# Reading a nanobody's interface with AriR, mutation by mutation

The starting design is a nanobody (VHH) modelled against a largely helical face of AriR, a two-component-system connector protein from Gammaproteobacteria.

Target sequence: MHQQPDIYARLQDTALSDYFRNAGDKLVDESAVMSLAINSILQSEGHLNNKAIILWLIQALETTDDVVTADVIRKTLEIVVGYTMDDI

Starting nanobody: QLQLVESGGGLVQAGGSLRLSCTASGSAKYMGWFRQGPGKEREFVASILVKFRLVYYVDSVKGRFTISRDNAKNTLYLQMNSLKSEDTAVYYCAANTDYPDSDFDHWGKGTRVTVSS

Folding the sequences together gives this model.
């Protein structure tokens, strides 16, 4: 089996990357949102770092009306903030 | 094999509107629109995570473009309002059948949009 490129490999924060890689099926929805955030930032030629992901997630949360979707985004945001030691 | 067919491109005056469509032959979990203007690299425009209808737009189109999806028809839309000459491009539909990675797996042939001044 060929090893596929790992979208999390582009993150400098290896602890955050490993958290999502090792989550298995516990964070399926949060991993989907995280993958969307990372891919969107990279496609927009932005700099990929934890703060960019946080800003992306906040913007997504501000524009989402669906309660279930908002909850998944909020949980994803809490994880990334938890791995980000600086003020946000 | 997932196939993507775009339509709705055309010639429009600046300030006008167009709606692009992309019909998928099967299920996709992540879809988006890209464009390539004359002499430019292909660039990301907008995306949707289908399960949650979670959308994202590049700054240059925010407030003017709206991405949406009709799940019953497996059709992705891009409503483009307040069009500018810099929006002139070939617009491509793209999709992944699984969670997104660094590249989209499936691409359409594109539909041309020309915005005249």
């Amino acid at each position: 089996m060929h090893q596929q490129p790992d979208i999390y490999a582009r993150l400098q924060d290896t602890a955050l990357s490993d958290y999502f890689r090792n989550a298995g099926d516990k964070l399926v929805d949060e991993s989907a949102v995280m993958s969307l955030a990372i891919n969107s930032i990279l496609q927009s030629e932005g700099h990929l770092n934890n703060k960019a992901i946080i800003l992306w997630l906040i913007q997504a949360l501000e524009t989402t009306d669906d309660v279930v979707t908002a909850d998944v985004i909020r949980k994803t945001l809490e994880i990334v903030v938890g791995y980000t030691m600086d003020d946000i | 094999q997932l196939q993507l067919v775009e339509s709705g491109g055309g010639l429009v005056q600046a300030g006008g509107s167009l709606r692009l469509s992309c019909t998928a032959s099967g299920s996709a979990k992540y879809m988006g629109w890209f464009r390539q203007g004359p002499g430019k690299e292909r660039e990301f425009v907008a995306s949707i995570l289908v399960k949650f209808r979670l959308v994202y737009y590049v700054d240059s189109v925010k407030g003017r473009f709206t991405i949406s999806r009709d799940n019953a028809k497996n059709t992705l839309y891009l409503q483009m309002n307040s069009l500018k000459s810099e929006d002139t491009a070939v617009y491509y539909c793209a999709a992944n059948t699984d969670y997104p990675d660094s590249d989209f797996d499936h691409w359409g042939k594109g539909t041309r949009v020309t915005v005249s001044s």

Numbering runs sequentially along each chain, without an antibody scheme. The binder's Leu49, Phe52, Leu54 and Tyr56 cover a mostly hydrophobic patch that includes AriR's Val33, Leu36 and Trp56. Binder Lys51 forms a salt bridge with target Asp29, while binder Tyr30, Tyr99 and Pro100 lie along the helix carrying target Leu36.

Every structure and binding outcome here is a prediction, with no experimental measurement behind it.

## 1. p.Leu49Lys/p.Ser102Gly/p.Phe104Pro

Binder Leu49 rests against target Ala32, Val33 and Leu36, while Ser102 and Phe104 only graze AriR. Against the target, this mutant is predicted to perform far worse than the starting design.

It has no reliable pose. Burying a charge in a hydrophobic patch is a plausible cause, though the other mutations may contribute.

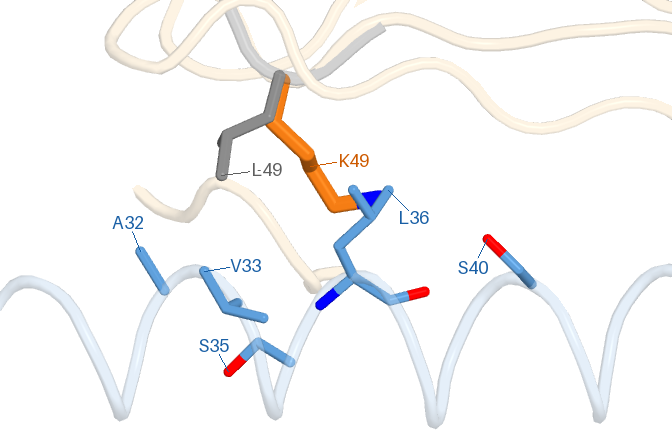
The p.Leu49Lys site, with the mutant laid onto the earlier pose, shows the old side chain in gray, the new in orange and target residues including Ala32, Val33 and Leu36 in blue. Throughout, dashed lines are the polar contacts of just the one model drawn; a bond that most other predictions lack is treated as absent in the text.

## 2. p.Tyr30Phe/p.Leu54Phe/p.Pro100Ser

The binder's Tyr30 touches target Leu36 and Asn39, its Pro100 meets target Ser35, and its Leu54 nestles among target Val33, Leu36, Trp56 and Ile73. Modelling suggests much poorer binding, so the starting design stays.

Again, no convincing placement emerges. A phenyl ring may be too bulky for Leu54's niche, but that mutation is not tested alone.

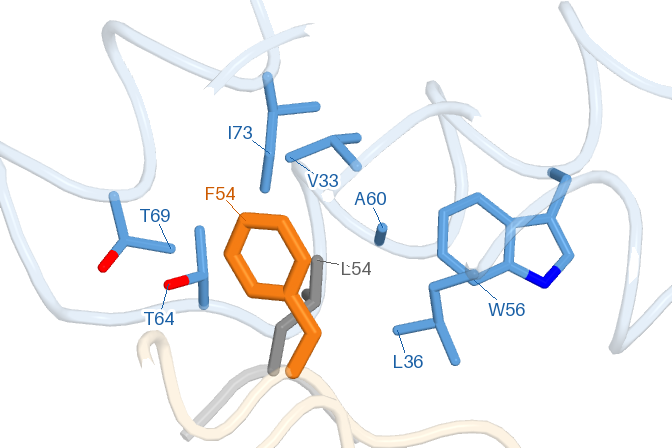
The p.Leu54Phe site among target Val33, Leu36, Trp56 and Ile73.

## 3. p.Pro100Asp/p.Asp101Arg

Binder Pro100 leans on target Ser35, and binder Asp101 brushes target Ile7. The predicted verdict is improved binding, and both mutations carry forward.

Binder Asp100 makes a backbone-to-backbone hydrogen bond with target Ile7, while Arg101 only skims AriR. Binder Ser47 and Tyr99 gain hydrogen bonds to target Ser40 and Ser35, respectively. Replacing proline frees a backbone NH and may let the loop settle differently, though the two mutations cannot be separated.

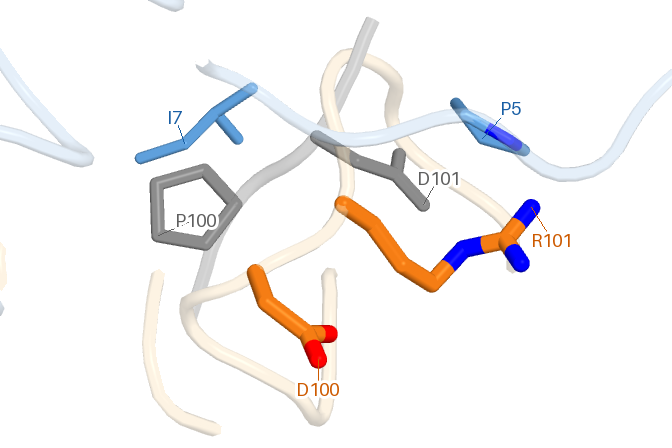
The p.Pro100Asp/p.Asp101Arg sites near target Pro5 and Ile7, with the earlier binder laid onto the mutant's pose.

## 4. p.Tyr30Trp

Binder Tyr30 now sits against target Ser35 and Leu36. The tryptophan form is predicted to perform worse than the best design so far.

Trp30 contacts target Leu36 and Asn39, but packing is lost between binder Tyr99 and target Ser35, and between binder Phe104 and target Gln43. The larger ring may nudge the neighboring binder loop aside.

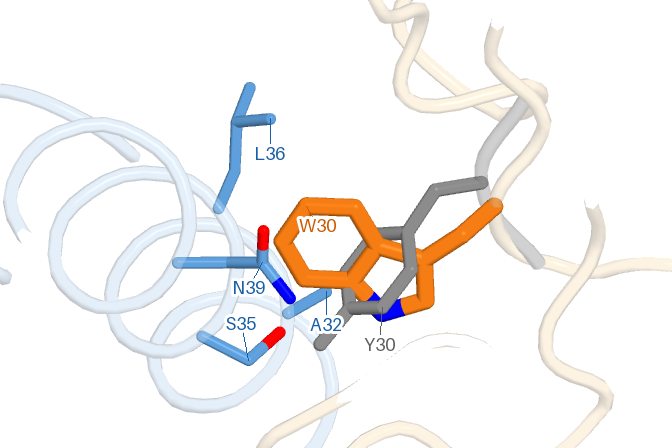
The p.Tyr30Trp site beside target Ala32, Ser35, Leu36 and Asn39.

## 5. p.Tyr30His

The same binder tyrosine, on target Ser35 and Leu36, becomes histidine. Modelling suggests essentially unchanged binding, and tyrosine stays.

His30 keeps target Leu36 and hydrogen-bonds to target Asn39. The binder's Arg101 gains a backbone hydrogen bond, while its Tyr99 and Ser102 lose theirs, so the changes may simply cancel.

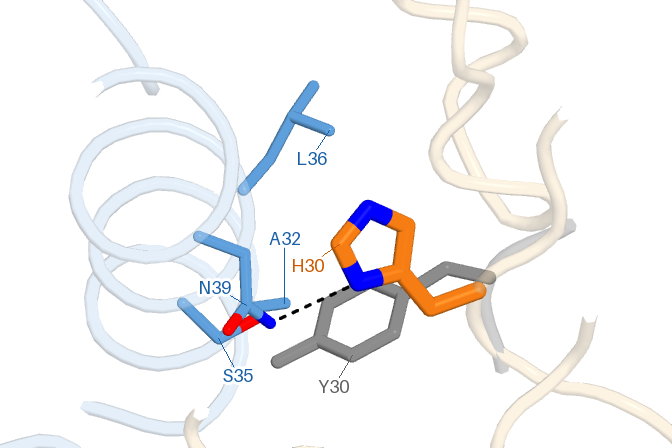
The p.Tyr30His site beside target Ala32, Ser35, Leu36 and Asn39.

## 6. p.Arg101Trp/p.Ser102Met

Binder Arg101 lightly touches target Ile7 and Asn39; binder Ser102 contacts the former and has a backbone hydrogen bond to the latter. The computed verdict is worsened binding.

Trp101 reaches target Gln4 and Pro5, and Met102 keeps the Ile7 contact, but the Asn39 bond disappears. So does binder Ser47's bond to target Ser40. The extra bulk probably shifts the loop.

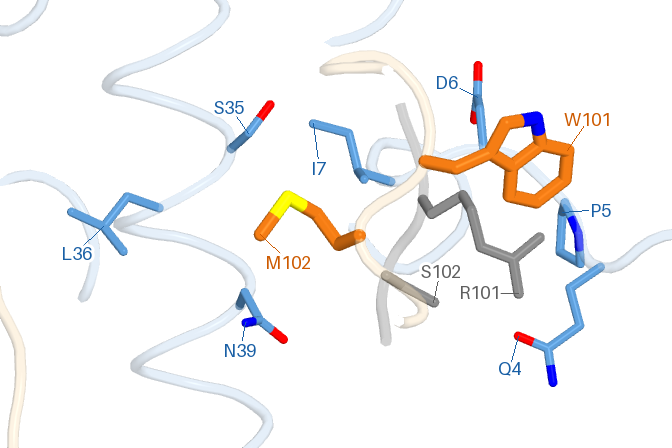
The p.Arg101Trp/p.Ser102Met sites with target Gln4, Pro5, Ile7 and Asn39.

## 7. p.Arg101Ser/p.Ser102Gly

The same binder pair, beside target Ile7 and Asn39, now shrinks. This form is predicted to perform on a par with the best design so far, which is retained.

Ser101 grazes target Pro5, and Gly102 preserves the hydrogen bond to target Asn39. Since glycine has no side chain, this stretch seems to work largely through its backbone.

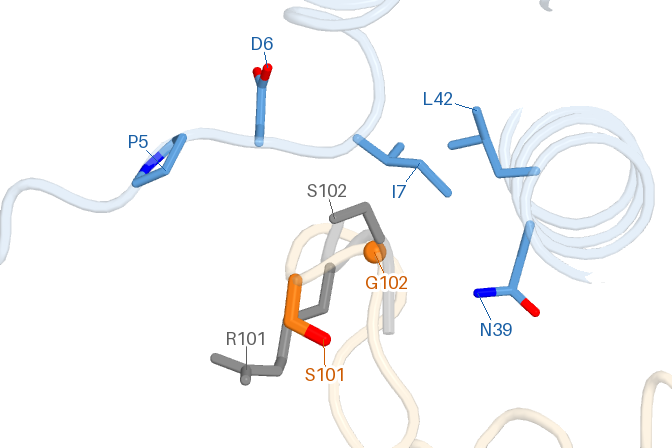
The p.Arg101Ser/p.Ser102Gly sites with target Pro5, Ile7, Asn39 and Leu42.

## 8. p.Val50Ile

Binder Val50 has no lasting contact with AriR. Modelling suggests about the same binding, and the mutation is not kept.

Ile50 also stays clear of the target, which probably explains the indifference. Binder Phe52 loses touch with target Val33 at no evident cost.

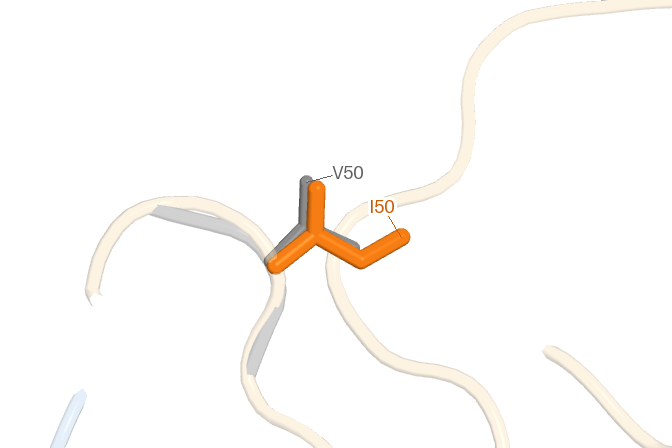
The p.Val50Ile site, with no target residue close enough to draw.

## 9. p.Asn96Asp

Binder Asn96 makes only glancing contact with target Asn39. The predicted verdict is weaker binding.

Asp96 has no stable target partner. Binder Ser47 and Ser102 lose their hydrogen bonds to target Ser40 and Asn39, and binder Tyr99 stops packing against target Ser35. A new charge here may disturb the loop's shape, with effects beyond its own contacts.

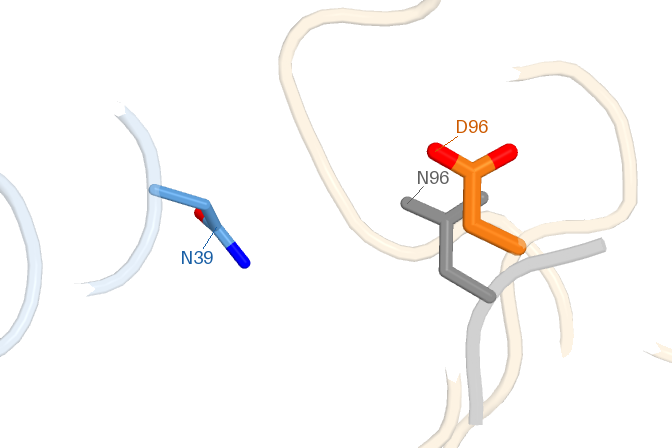
The p.Asn96Asp site near target Asn39.

## 10. p.Tyr30Phe/p.Val50Ile/p.Asp100Ser

In the binder, Tyr30 meets target Ser35 and Leu36, Val50 lies off the interface, and Asp100 pairs with target Ile7's backbone. The mutant is predicted to outperform the best design so far, and all three mutations carry forward.

Their own contacts are unchanged, but binder Ser102 gains a backbone hydrogen bond to target Gln43. No single mutation can take the credit. Phe30 and Ser100 also appear in mutant 2, which casts suspicion on p.Leu54Phe there, although the backgrounds differ.

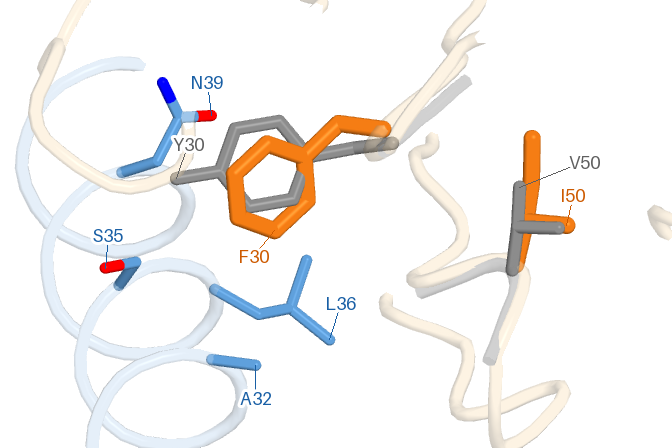
The p.Tyr30Phe/p.Val50Ile sites, drawn with target Ala32, Ser35, Leu36 and Asn39.

## 11. p.Phe30Ala

Binder Phe30 lies against target Ser35 and Leu36. Modelling the alanine form suggests far poorer binding.

Ala30 makes no sustained contact, and binder Ser102 loses its backbone hydrogen bonds to target Asn39 and Gln43. A methyl group seems too short to reach the helix or support the neighboring loop.

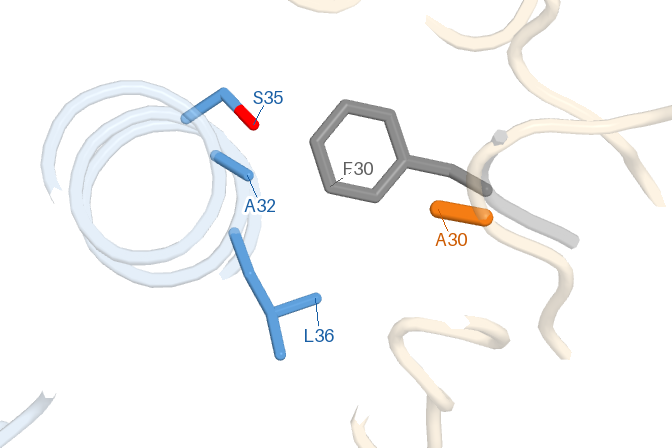
The p.Phe30Ala site beside target Ala32, Ser35 and Leu36.

## 12. p.Phe52Gly/p.Tyr56Arg/p.Tyr99Asp

Binder Phe52 covers target Asp29, Val33, Thr69 and Val72. Binder Tyr56 meets target Ser40 and Trp56, and binder Tyr99 engages target Ala32 and Ser35. The computed verdict is greatly worsened binding.

The mutant cannot be placed with confidence. Trading three aromatic rings for glycine and two charges probably strips away much of the packing, though each one's share is unknown.

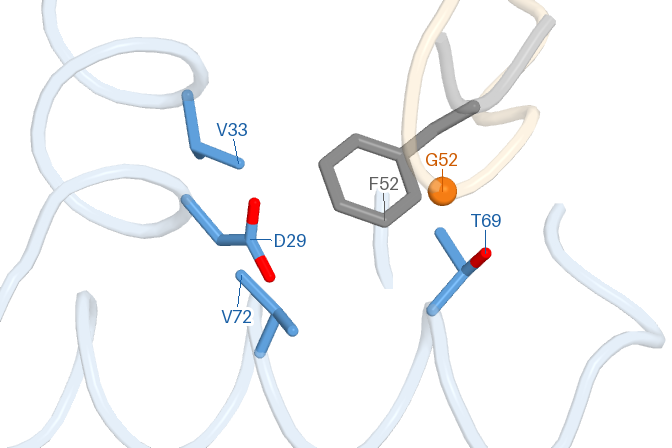
The p.Phe52Gly site with target Asp29, Val33, Thr69 and Val72.

## 13. p.Phe30Ile

Binder Phe30, still on target Ser35 and Leu36, becomes isoleucine. This form is predicted to perform far better than the best design so far, and replaces it.

Ile30 keeps both partners. Binder Phe44 gains contact with target Ser40, and binder Ser100 and Arg101 with target Pro5, while binder Phe52 leaves target Val33. A compact, branched side chain may fill the space that alanine leaves empty while allowing a closer fit than the rings do.

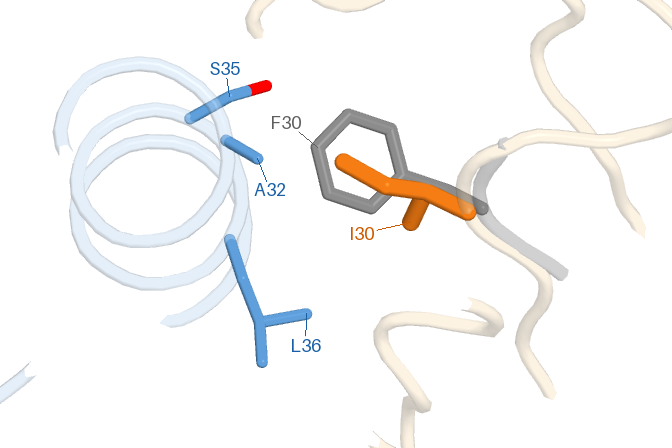
The p.Phe30Ile site beside target Ala32, Ser35 and Leu36.

## 14. p.Ser47Gly/p.Leu49Lys/p.Tyr56Phe

The binder's Ser47 hydrogen-bonds to target Ser40, its Leu49 covers target Ala32, Val33 and Leu36, and its Tyr56 touches target Ser40 and Trp56. Modelling suggests much poorer binding.

No dependable pose results. The lysine is shared with mutant 1, strengthening the suspicion that charge is unwelcome there, but the two lost hydroxyls could also matter.

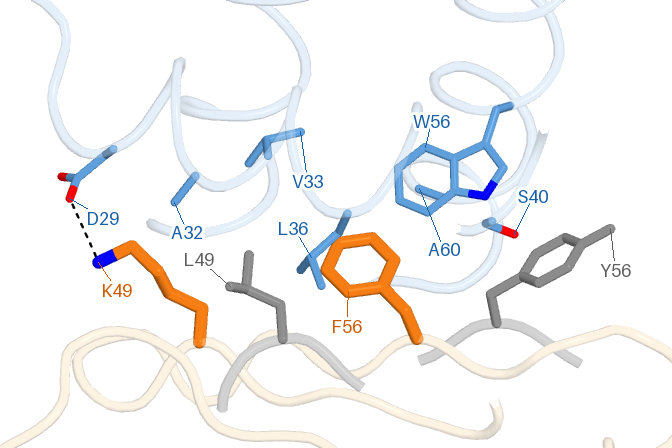
The p.Leu49Lys/p.Tyr56Phe sites with target Ala32, Val33, Leu36, Ser40 and Trp56.

## 15. p.Ser100Val

Binder Ser100 touches target Pro5 and pairs with the backbone of target Ile7. The predicted verdict is worsened binding.

Val100 keeps the backbone bond, but both it and binder Arg101 lose target Pro5. Arg101 gains a hydrogen bond to target Gln4, while it and binder Asp103 lose backbone bonds to target Asn39. Valine's branching may distort the loop.

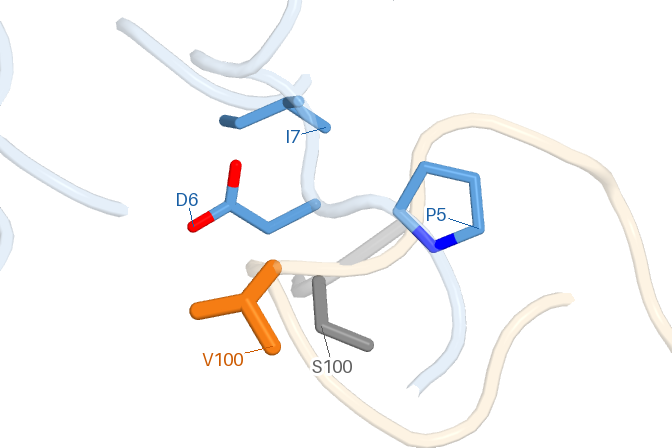
The p.Ser100Val site beside target Pro5, Asp6 and Ile7.

## 16. p.Ser47Ile/p.Arg101Lys/p.Ser102Gln

In the binder, Ser47 bonds to target Ser40, and Arg101 engages target Pro5 and Asn39. Binder Ser102 touches target Ile7 and hydrogen-bonds to target Arg10, Asn39 and Gln43. The mutant is predicted to perform far worse than the best design so far.

Ile47 meets target Leu36, Gln102 meets target Ile7 and Leu42, and Lys101 only brushes AriR. The hydrogen bonds at all three positions vanish, and the new packing apparently cannot compensate.

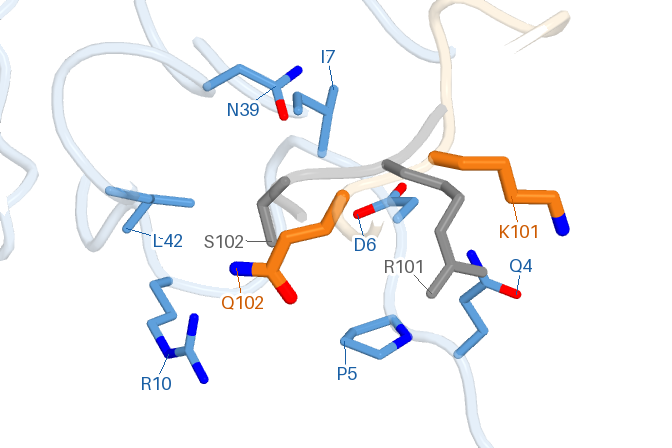
The p.Arg101Lys/p.Ser102Gln sites with target Pro5, Ile7, Arg10, Asn39 and Leu42.

## What AriR wants from a binder

The best design overall is mutant 13, predicted to bind far better than the start. It differs from that design by p.Tyr30Ile/p.Val50Ile/p.Pro100Ser/p.Asp101Arg.

Final sequence: QLQLVESGGGLVQAGGSLRLSCTASGSAKIMGWFRQGPGKEREFVASILIKFRLVYYVDSVKGRFTISRDNAKNTLYLQMNSLKSEDTAVYYCAANTDYSRSDFDHWGKGTRVTVSS

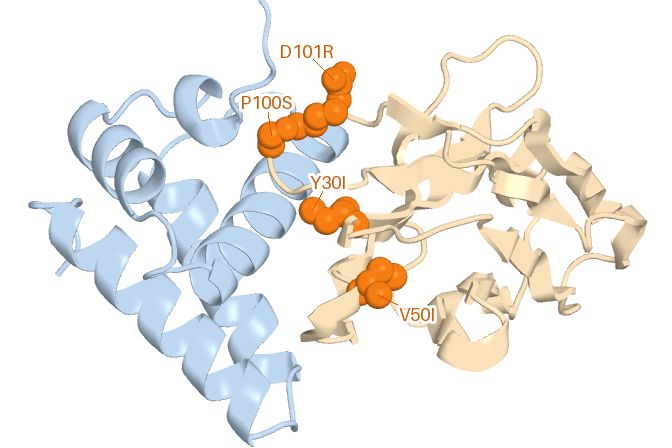
The final complex, with the target pale blue, the binder pale orange and side chains that differ from the start as orange spheres.

The predictions favor a hydrophobic core of binder Leu49, Phe52, Leu54 and Tyr56 over the patch around target Val33, Leu36 and Trp56. At its edges, binder Lys51 pairs with target Asp29, binder Ser47 bonds to target Ser40, and binder Phe34, Phe44 and Tyr99 lay rings along the helix. At binder position 30, a medium-sized, branched hydrophobic residue fares best among those tried.

The models also favor a binder loop at positions 100 to 103 that offers its backbone to target Ile7, Asn39 and Gln43, with small serines at 100 and 102. They argue against alanine or tryptophan at binder position 30, aspartate at 96 and valine at 100. Less certainly, because the evidence comes from combined mutations, they discourage lysine at 49, a ring at 54, long side chains at 102 and stripping the aromatics from 52, 56 and 99.